# A nanobody against the AP2-like integrase N-terminal domain: reading substitutions at an interface

The target is the AP2-like integrase N-terminal domain-containing protein from Eubacteriales, and the sequence used here may be one domain of it. The binder is a nanobody of 119 residues, a single antibody domain that usually meets its target through three loops, CDR1, CDR2 and CDR3. Both chains are numbered sequentially from their first residue.

Target sequence: MVYKDSKNGKYRGCFSAGGKRVKLKYWNTPEEAFTEYKTVKEKIIKEYAERYRGQIDEKVYNAMMEWEIEITD

Starting nanobody: QVQLVESGGGLVQAGGSLRLSCAASGIIDSINYMGWYRQAPGKERELVAGIFIRIGLIYYADSVKGRFTISRDNAKNTVYLQMNSLKPEDTAVYYCAALLDDPYSDPYWGQGTQVTVSS

Predicted complex (target, then binder):
């Protein structure tokens, strides 16, 4: 999810992964922050798909490998 | 070692609702994925809904989207499946499964709970 920092007026993606809060780079626009958020989150989803391949259904694996993060995600 | 116990199955009329529970116990810190699966007589076991706990990703089979909801109660180490607008085609034994951090470990399975939807 992309957040606006009230102190500096800039935007960044934040999410939880592996039980940790991940905070991404600051950007001047929400669109730039979302682009980074989408890239990083999709990479993590693909890493999980590969980690569990053979243990999750192939439909789940394929959906994760093709997953597209939307701005509401 | 992880133990999974399902509950909440039963007989219900078409259009009705049931809520399944899967309580996890044992060494649960290593669980990364929990899912609901179902198997009808003469059919292969199929995924219904799954949750990747550490990344918050939820998947639904197309046949249940909009009708079933998977959720998790971290405090109780319990995963739920809310099943609404049930159809006779949903009749099956429902199983809970868990996958650990180690991708070479076999999945853990519950004993199953019967769901029967009458027309």
């Amino acid at each position: 999810m992309v957040y606006k920092d009230s102190k500096n007026g800039k935007y960044r993606g934040c999410f939880s992964a592996g039980g940790k809060r991940v905070k991404l780079k600051y950007w001047n626009t929400p669109e730039e922050a979302f682009t980074e958020y989408k890239t990083v989150k999709e990479k993590i989803i693909k890493e999980y798909a590969e980690r569990y391949r053979g243990q999750i259904d192939e439909k789940v694996y394929n959906a994760m490998m093709e997953w597209e993060i939307e701005i509401t995600d | 070692q992880v133990q999974l116990v399902e509950s909440g199955g039963g007989l219900v009329q078409a259009g009705g609702s049931l809520r399944l529970s899967c309580a996890a116990s044992g060494i649960i810190d290593s669980i990364n994925y929990m899912g609901w699966y179902r198997q009808a007589p003469g059919k292969e076991r199929e995924l219904v809904a799954g949750i990747f706990i550490r990344i918050g990703l939820i998947y639904y089979a197309d046949s249940v989207k909009g009708r079933f909801t998977i959720s998790r109660d971290n405090a109780k180490n319990t995963v739920y499946l809310q099943m609404n607008s049930l159809k006779p085609e949903d009749t099956a034994v429902y199983y809970c499964a868990a996958l650990l951090d180690d991708p070479y470990s076999d999945p853990y399975w519950g004993q199953g709970t019967q769901v029967t939807v009458s027309s």

In the starting design, CDR2 carries a run of greasy side chains (F52, I55, L57, I58) interrupted by R54 and G56, with Y59 just after. CDR3 runs from two leucines, L99 and L100, into the acidic pair D101 and D102. How it sits on the target is unclear: the modeling settles on no placement that can be trusted, so no contact can be named yet. Every structure and every effect on binding below is computed from models, and none has been tested at the bench.

Each design is compared with the reference, meaning the best design so far. The starting design is the first reference.

## Y59T and L99I

Can you tell whether predicted binding gets worse or better when Y59 in CDR2 becomes threonine and L99 in CDR3 becomes isoleucine?

Worse, most likely. The reference stays as it is. Neither the old nor the new residues have a reliable placement, so contacts can't explain the result. Y59T removes an aromatic ring, while L99I only reshapes a greasy side chain; the lost ring may matter more, but the pair is not separated here.

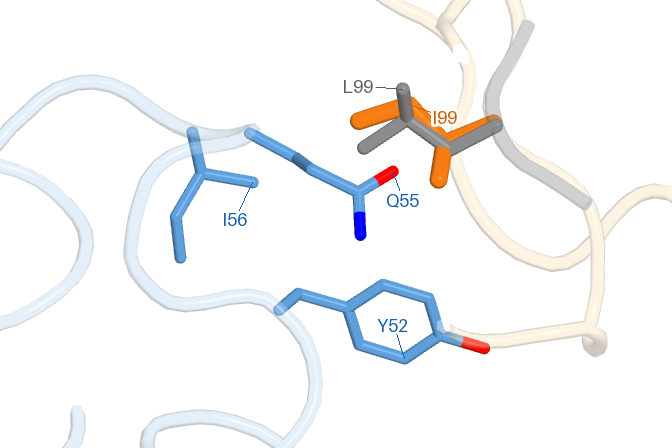
Close-up of L99I, old side chain gray and new one orange, with target residues Y52, Q55 and I56 in blue. Dashes in these pictures mark polar contacts in a single prediction; some don't hold up in repeat predictions, and the text doesn't count them.

## I55V, L57A, Y59T and L99I

What is the predicted binding consequence of trimming I55 to valine and L57 to alanine in CDR2, together with Y59T and L99I?

Reduced binding, so the reference is unchanged. Again no contacts can be assigned before or after. I55V and L57A both shorten greasy side chains, which could cost buried surface if these residues face the target. That is an inference from size alone, and four substitutions share the result.

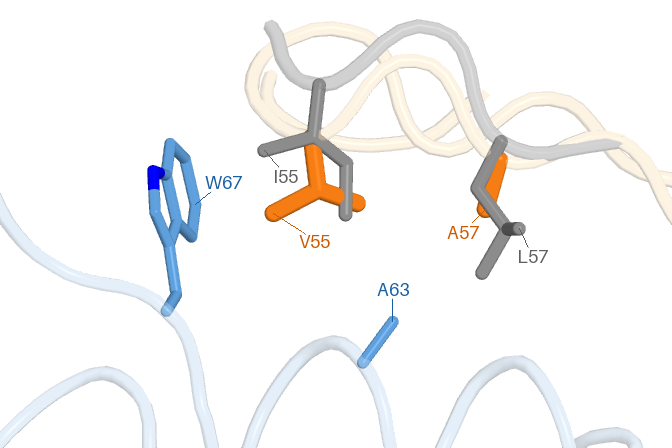
Close-up of I55V and L57A near target residues A63 and W67, with the old binder laid onto the new pose.

## F52Y and L57Y

Might a design with tyrosine in place of both F52 and L57 in CDR2 be expected to bind the target more poorly?

No; binding should be about the same, and the reference stays. F52Y adds a hydroxyl to an existing ring, whereas L57Y swaps a branched chain for a larger, partly polar ring. With no dependable placement, the contacts don't say whether both changes are harmless or whether one offsets the other.

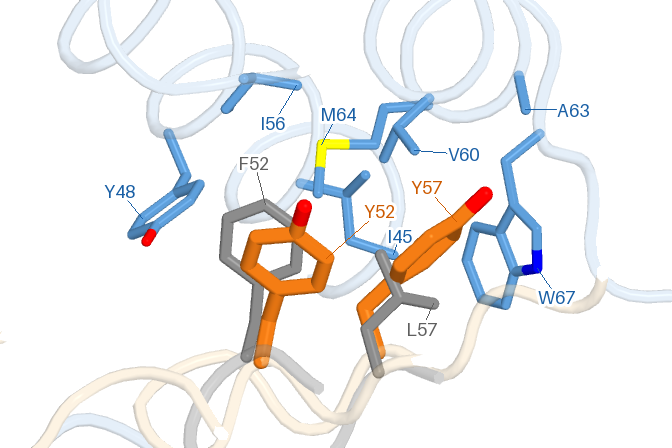
Close-up of F52Y and L57Y with target residues I45, Y48, I56, V60, A63, M64 and W67.

## F52V and S105Q

Is the design with F52V in CDR2 and S105Q in CDR3 affinity-enhancing, affinity-reducing or neutral toward the target?

Affinity-reducing, by prediction, and the reference is kept. Valine is much smaller than phenylalanine and has no ring, so lost greasy surface is a reasonable guess. S105Q brings in a longer polar chain and could contribute too. No contacts are available to decide between them.

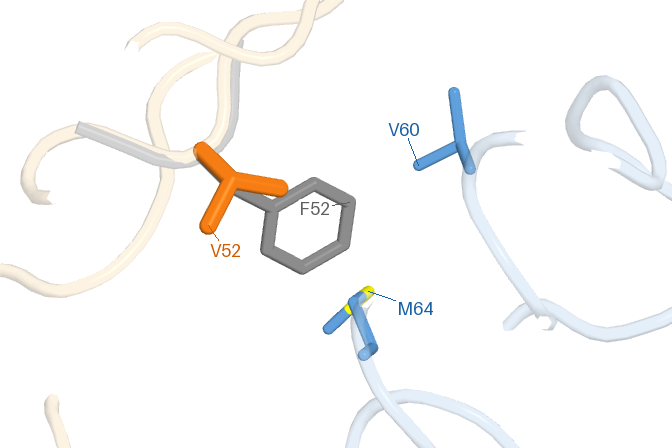
Close-up of F52V near target residues V60 and M64, with the old binder laid onto the new pose.

## G56D

Does the design with aspartate in place of G56 in CDR2 show enhanced predicted affinity over the reference?

Yes, enhanced, and G56D is carried forward. This substitution is alone, so the predicted gain belongs to it. The old glycine has no reliable placement and no side chain to offer; D56 now lies lightly against the target's S16 and K41. Its negative charge plausibly suits the positive K41, though so slight a contact may not be the whole story.

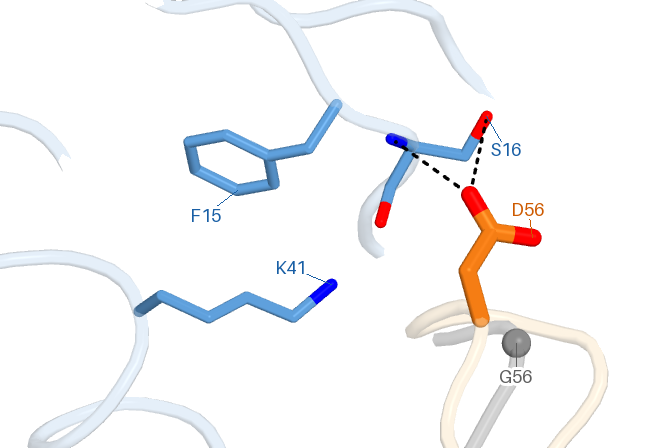
Close-up of G56D with target residues F15, S16 and K41.

## R54K and D101E

Does predicted binding get worse or better when R54 in CDR2 becomes lysine and D101 in CDR3 becomes glutamate?

Better, most likely, and both substitutions join the reference. The local contacts don't obviously grow. R54 pairs backbone to backbone with A17 and G18 and rests on G18, while K54 only grazes the stretch from S16 to G19 and Y48. The backbone of residue 101 hydrogen-bonds to R51 and Y52 before, and to Y52 alone after. What appears instead is F52 resting against the target's Y48 and Y52. That added aromatic contact may help, but the gain can't be assigned to either substitution.

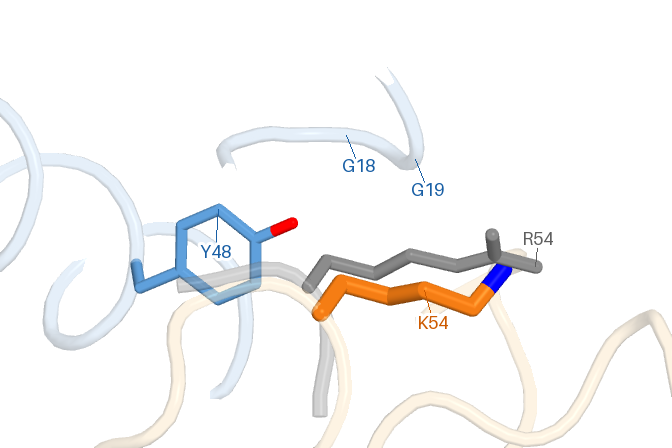
Close-up of R54K with target residues G18, G19 and Y48.

## N32D, F52L, D102E and P107H

What is the predicted consequence for binding of N32D in CDR1, F52L in CDR2, and D102E and P107H in CDR3, made together?

Enhanced binding, and all four are carried forward. Residue 32 keeps its hydrogen bond to Y52 and its place against that ring. L52 holds on to Y52 and M64 but gives up F52's contacts with Y48 and I56. The backbone of E102 gains a hydrogen bond to Q55, and H107 comes lightly near Q55 and D57. Elsewhere Y37 meets D57 and K54 meets Y48, while L99, L100 and E101 lose contacts with Y52. The new polar contacts around Q55 and D57 may outweigh those losses, but no single substitution earns the credit.

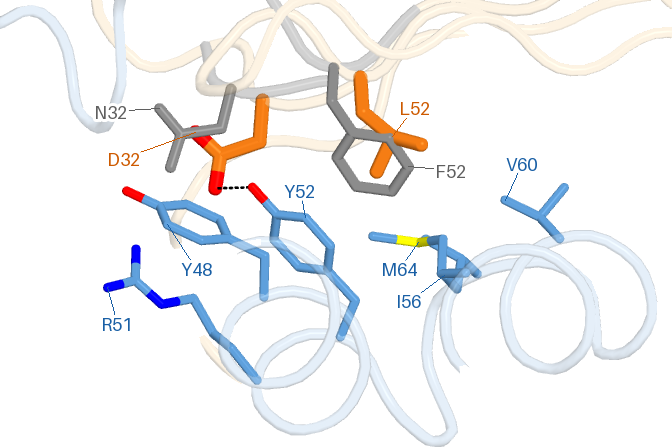
Close-up of N32D and F52L with target residues Y48, R51, Y52, I56, V60 and M64.

## L99F

Might the design with phenylalanine at L99 in CDR3 be expected to bind more poorly than the reference?

No; it should bind far better, and L99F is carried forward. Being a lone substitution, it can be credited with this large predicted gain. L99 rests on Q55 only, whereas F99 reaches both Q55 and Y52. A flat aromatic ring is a natural neighbor for a tyrosine, which probably accounts for part of the effect. Other contacts firm up as well: Y33 hydrogen-bonds to D57, and E101 forms a salt bridge with R51.

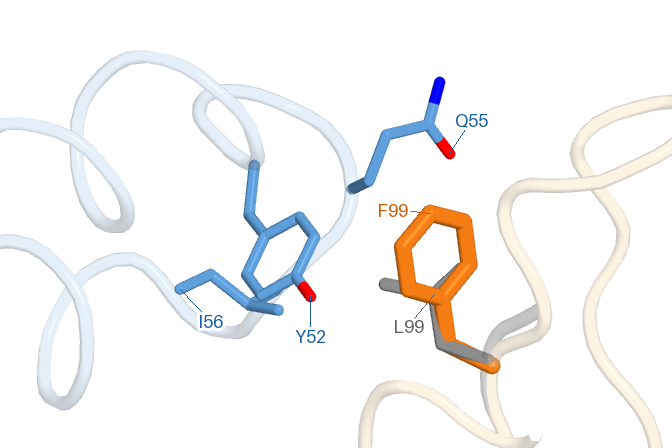
Close-up of L99F with target residues Y52, Q55 and I56.

## Y33F, L52I, L57D and F99Y

How would you classify a design combining Y33F in CDR1, L52I and L57D in CDR2, and F99Y in CDR3: affinity-enhancing, affinity-reducing or neutral?

Strongly affinity-reducing, by prediction, and the reference stays. In it, Y33 hydrogen-bonds to D57, L52 lies on Y52 and M64, L57 sits against I45 and W67, and F99 covers Y52 and Q55. None of the four replacements has a trustworthy placement. L57D is a likely contributor, since it puts a charge where a greasy side chain meets greasy neighbors, but the four are not separated.

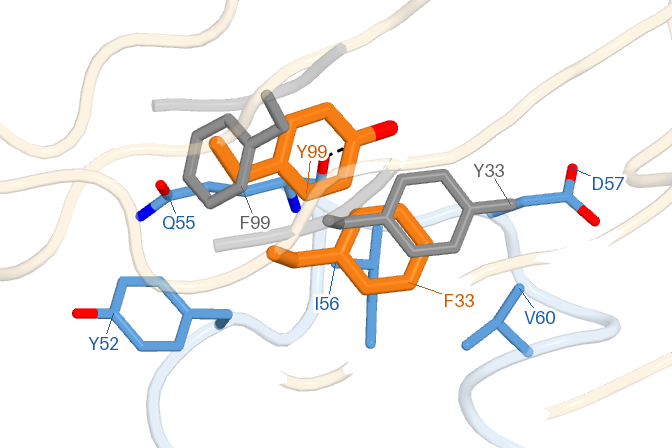
Close-up of Y33F and F99Y with target residues Y52, Q55, I56, D57 and V60.

## K54F, I58T, E101D and Y104D

Does a design with K54F and I58T in CDR2 and E101D and Y104D in CDR3 show enhanced predicted affinity over the reference?

No, it is greatly diminished, and the reference is kept. K54 pairs with G18 through the backbone and rests on G18 and Y48; E101 holds a salt bridge with R51. I58 only skims W67, and Y104 has no steady contact to lose. All four new residues lack a reliable placement. E101D keeps the charge but shortens its reach, which may weaken the link to R51, though the loss belongs to the whole set.

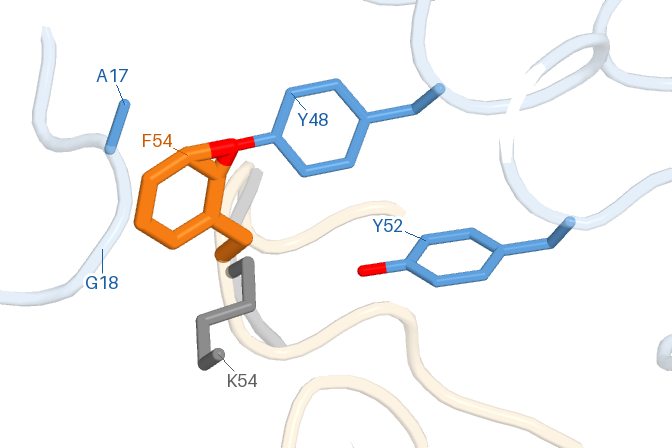
Close-up of K54F with target residues A17, G18, Y48 and Y52.

## L52H

Can you tell whether predicted binding gets worse or better when L52 in CDR2 becomes histidine?

Much worse, most likely, so the reference stays. This time a single substitution carries the blame. L52 lies against the target's Y52 and M64, and with H52 no dependable placement remains. Histidine is more polar than leucine, so it probably fits poorly beside a greasy methionine.

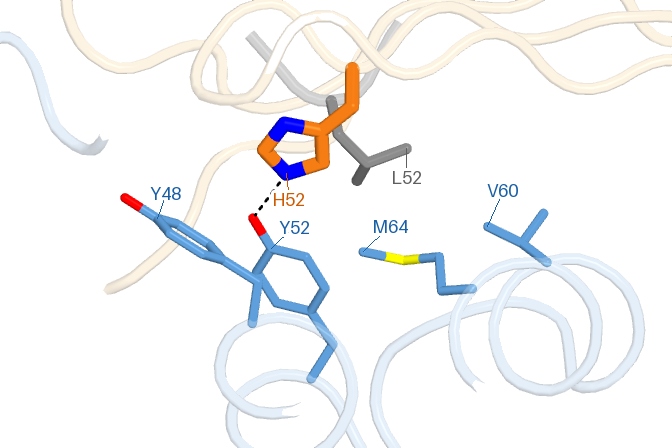
Close-up of L52H with target residues Y48, Y52, V60 and M64.

## L52Y and D56E

What is the predicted binding consequence of L52Y and D56E, both in CDR2?

Strongly reduced binding, and the reference is unchanged. L52's contacts with Y52 and M64, and D56's faint one with S16, give way to no reliable placement. D56E preserves the negative charge, so loss of charge can't be the reason. The bulk of tyrosine where leucine sits is a possible cause, but the two substitutions are not told apart.

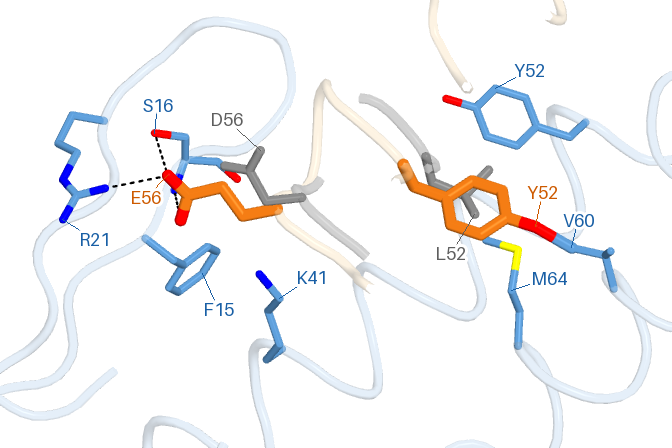
Close-up of L52Y and D56E with target residues F15, S16, R21, K41, Y52, V60 and M64.

## Y33R

Might the design with arginine at Y33 in CDR1 be expected to bind the target more poorly?

Yes, far poorer binding is expected, and the reference stays. On charge alone, arginine might look attractive near the target's D57. In the model, though, the hydrogen bond from Y33 to D57 is gone and R33 lies against Y52 and I56 instead. Contacts also vanish elsewhere: Y37 with D57, Y59 with K59, and F99 with Y52. The long, charged chain probably disturbs its surroundings more than it helps.

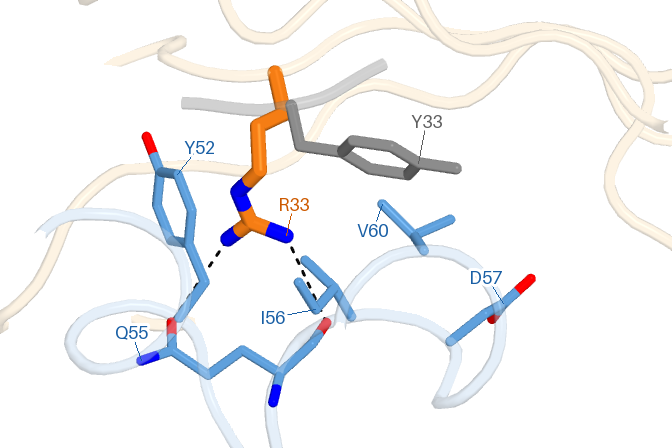
Close-up of Y33R with target residues Y52, Q55, I56, D57 and V60.

## D32K and S105N

Is the design with D32K in CDR1 and S105N in CDR3 affinity-enhancing, affinity-reducing or neutral?

Affinity-reducing, by prediction, so the reference is kept. D32 hydrogen-bonds to Y52 and rests on it; K32 still rests there but hydrogen-bonds to Q55 instead. Residue 105 skims Q55 in both versions. F99 leaves Y52 and Q55 for I56, and K54 loses G18, while E101 gains contacts with Y52. The displaced F99 is the likeliest cost, though the pair shares the result.

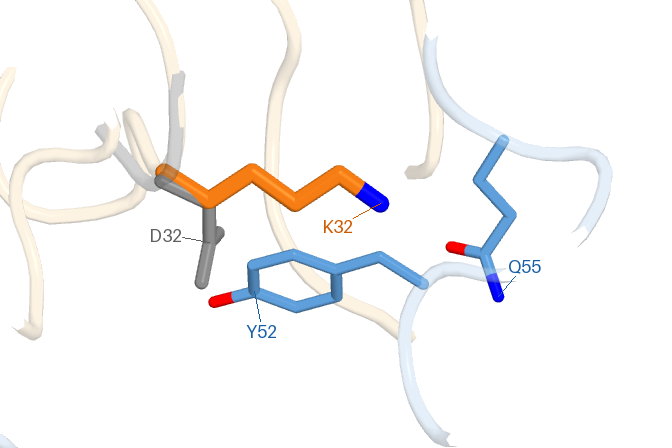
Close-up of D32K with target residues Y52 and Q55.

## D32M and L57E

Does the design with D32M in CDR1 and L57E in CDR2 show enhanced predicted affinity over the reference?

No, it is greatly diminished, and the reference stays. D32's hydrogen bond to Y52 and L57's contacts with I45 and W67 are replaced by no reliable placement. Methionine's side chain lacks aspartate's charge, and glutamate brings charge to a greasy spot. Either could hurt, and nothing here separates them.

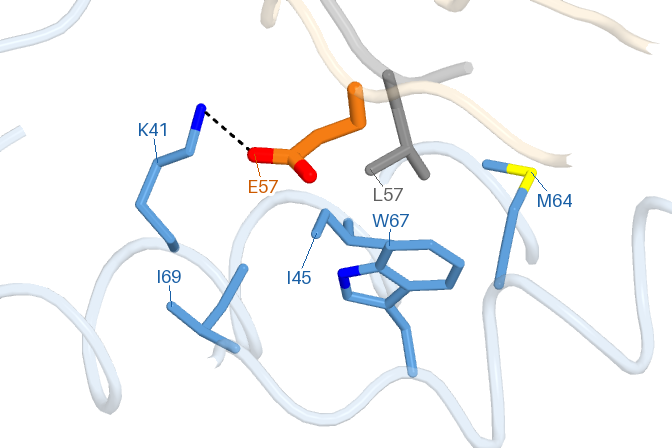
Close-up of L57E with target residues K41, I45, M64, W67 and I69.

## K54V

Does predicted binding get worse or better when K54 in CDR2 becomes valine?

Worse, most likely, and the reference is unchanged. The backbone pairing with G18 survives, as does contact with Y48, and V54 even adds Y52. The side chain's contact with G18 goes, however, along with Y33's hydrogen bond to D57 and the backbone hydrogen bond from I55 to K41. Those lost polar links may explain the drop better than anything at residue 54 itself.

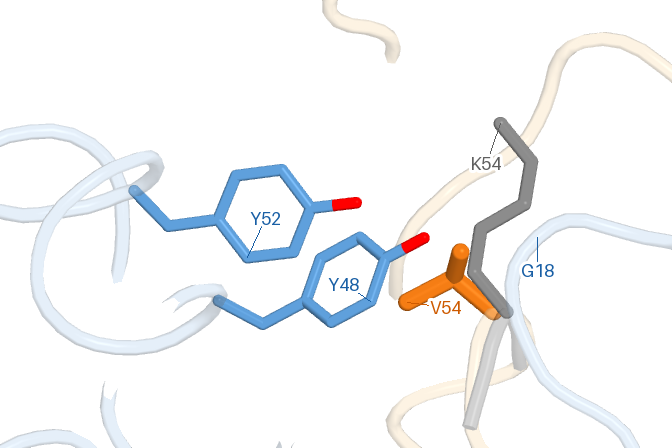
Close-up of K54V with target residues G18, Y48 and Y52.

## I58L

What does I58L in CDR2 do to predicted binding?

It leaves binding about the same, so the reference stays. Isoleucine and leucine are equally greasy and similar in size, and both merely skim W67. Y33 picks up a contact with I56, without a visible benefit.

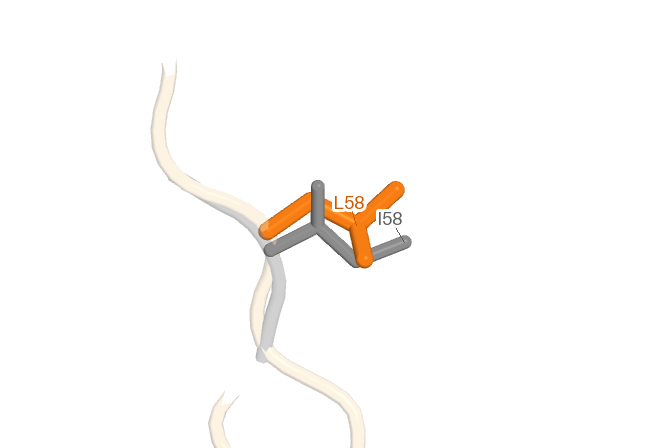
Close-up of I58L, where no target residue is close enough to be drawn.

## Y33D and E101Q

Might a design with Y33D in CDR1 and E101Q in CDR3 be expected to bind more poorly than the reference?

Yes, far more poorly, and the reference is kept. Y33's hydrogen bond to D57 and E101's salt bridge with R51 both give way to no trustworthy placement. Charge offers a plausible reason on each side: D33 would face the like-charged D57, and Q101 has no charge to pair with R51. The two effects are not separated.

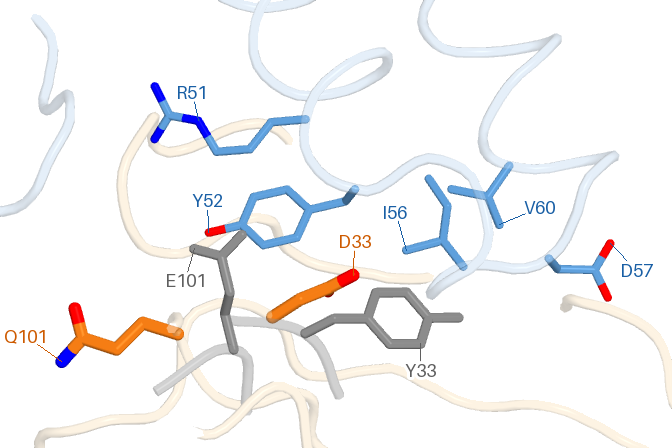
Close-up of Y33D and E101Q with target residues R51, Y52, I56, D57 and V60.

## D32E and Y59R

Is the design with D32E in CDR1 and Y59R in CDR2 affinity-enhancing, affinity-reducing or neutral?

Strongly affinity-reducing, by prediction, and the reference stands. Y59 rests on K59, V60 and A63, and D32 on Y52; neither replacement has a reliable placement. Y59R sets a positive charge near the positive K59, a likely source of repulsion, while D32E keeps its charge and only lengthens the chain. Still, the result belongs to both.

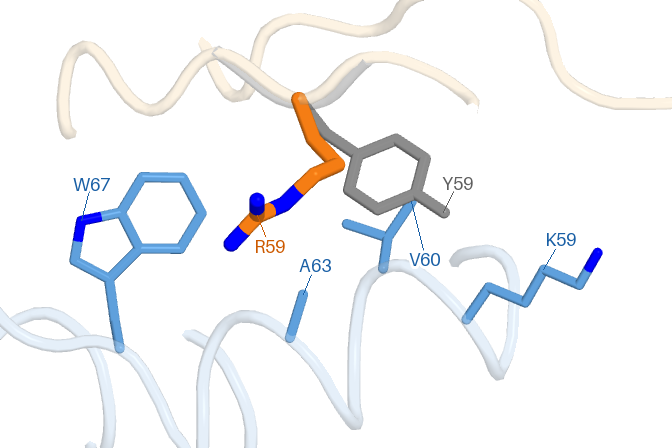
Close-up of Y59R with target residues K59, V60, A63 and W67, the variant laid onto the earlier design's pose.

## The best design and what this target wants

The overall best is the reference that L99F produces. It differs from the start by N32D, F52L, R54K, G56D, L99F, D101E, D102E and P107H, is predicted to bind far better, and has a confidently modeled interface.

Final nanobody: QVQLVESGGGLVQAGGSLRLSCAASGIIDSIDYMGWYRQAPGKERELVAGILIKIDLIYYADSVKGRFTISRDNAKNTVYLQMNSLKPEDTAVYYCAAFLEEPYSDHYWGQGTQVTVSS

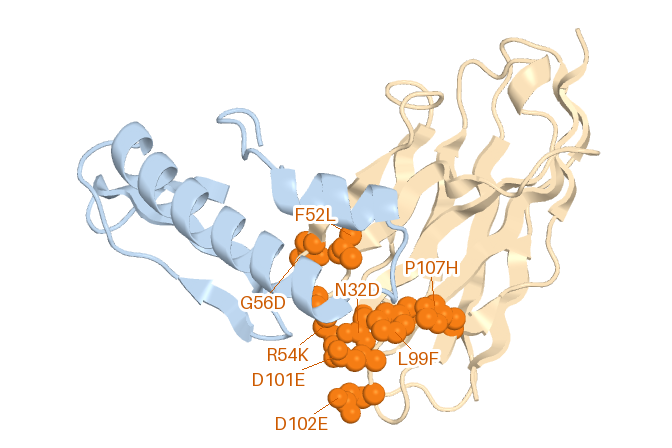
The whole final complex, target pale blue and binder pale orange, with side chains that differ from the start as orange spheres.

The predictions favor a greasy CDR2 flanked by polar contacts. L52 sits against the target's Y52 and M64, I55 against A17, I45 and Y48, and L57 against I45 and W67. Histidine at 52 is costly on its own. Acids at 57 appear only in designs that fare far worse, always in company. Y59 covers K59, V60 and A63, and both threonine and arginine there occur only in losing combinations, so keeping the tyrosine is the safer choice.

In CDR3, an aromatic ring at 99 is the clearest lesson: phenylalanine, tested alone, brings a large predicted gain beside Y52 and Q55. E101 pairs with R51, and the models favor keeping both its charge and its length, though neither is tested alone. H107 hydrogen-bonds to the backbone of Q55, but its share of the gain is unknown.

Around D57, the models favor tyrosine at 33, where arginine alone is very costly, with the framework residues Y37 and L47 close by. D32 suits Y52; lysine, methionine and glutamate there all lose, each alongside another substitution. At 54, lysine is preferred to valine, and at 56 aspartate to glycine. Position 58 tolerates a swap between isoleucine and leucine.

What to avoid, then, is charge against the greasy patch, positive charge near K59, and anything at 33 that gives up the hydrogen bond to D57.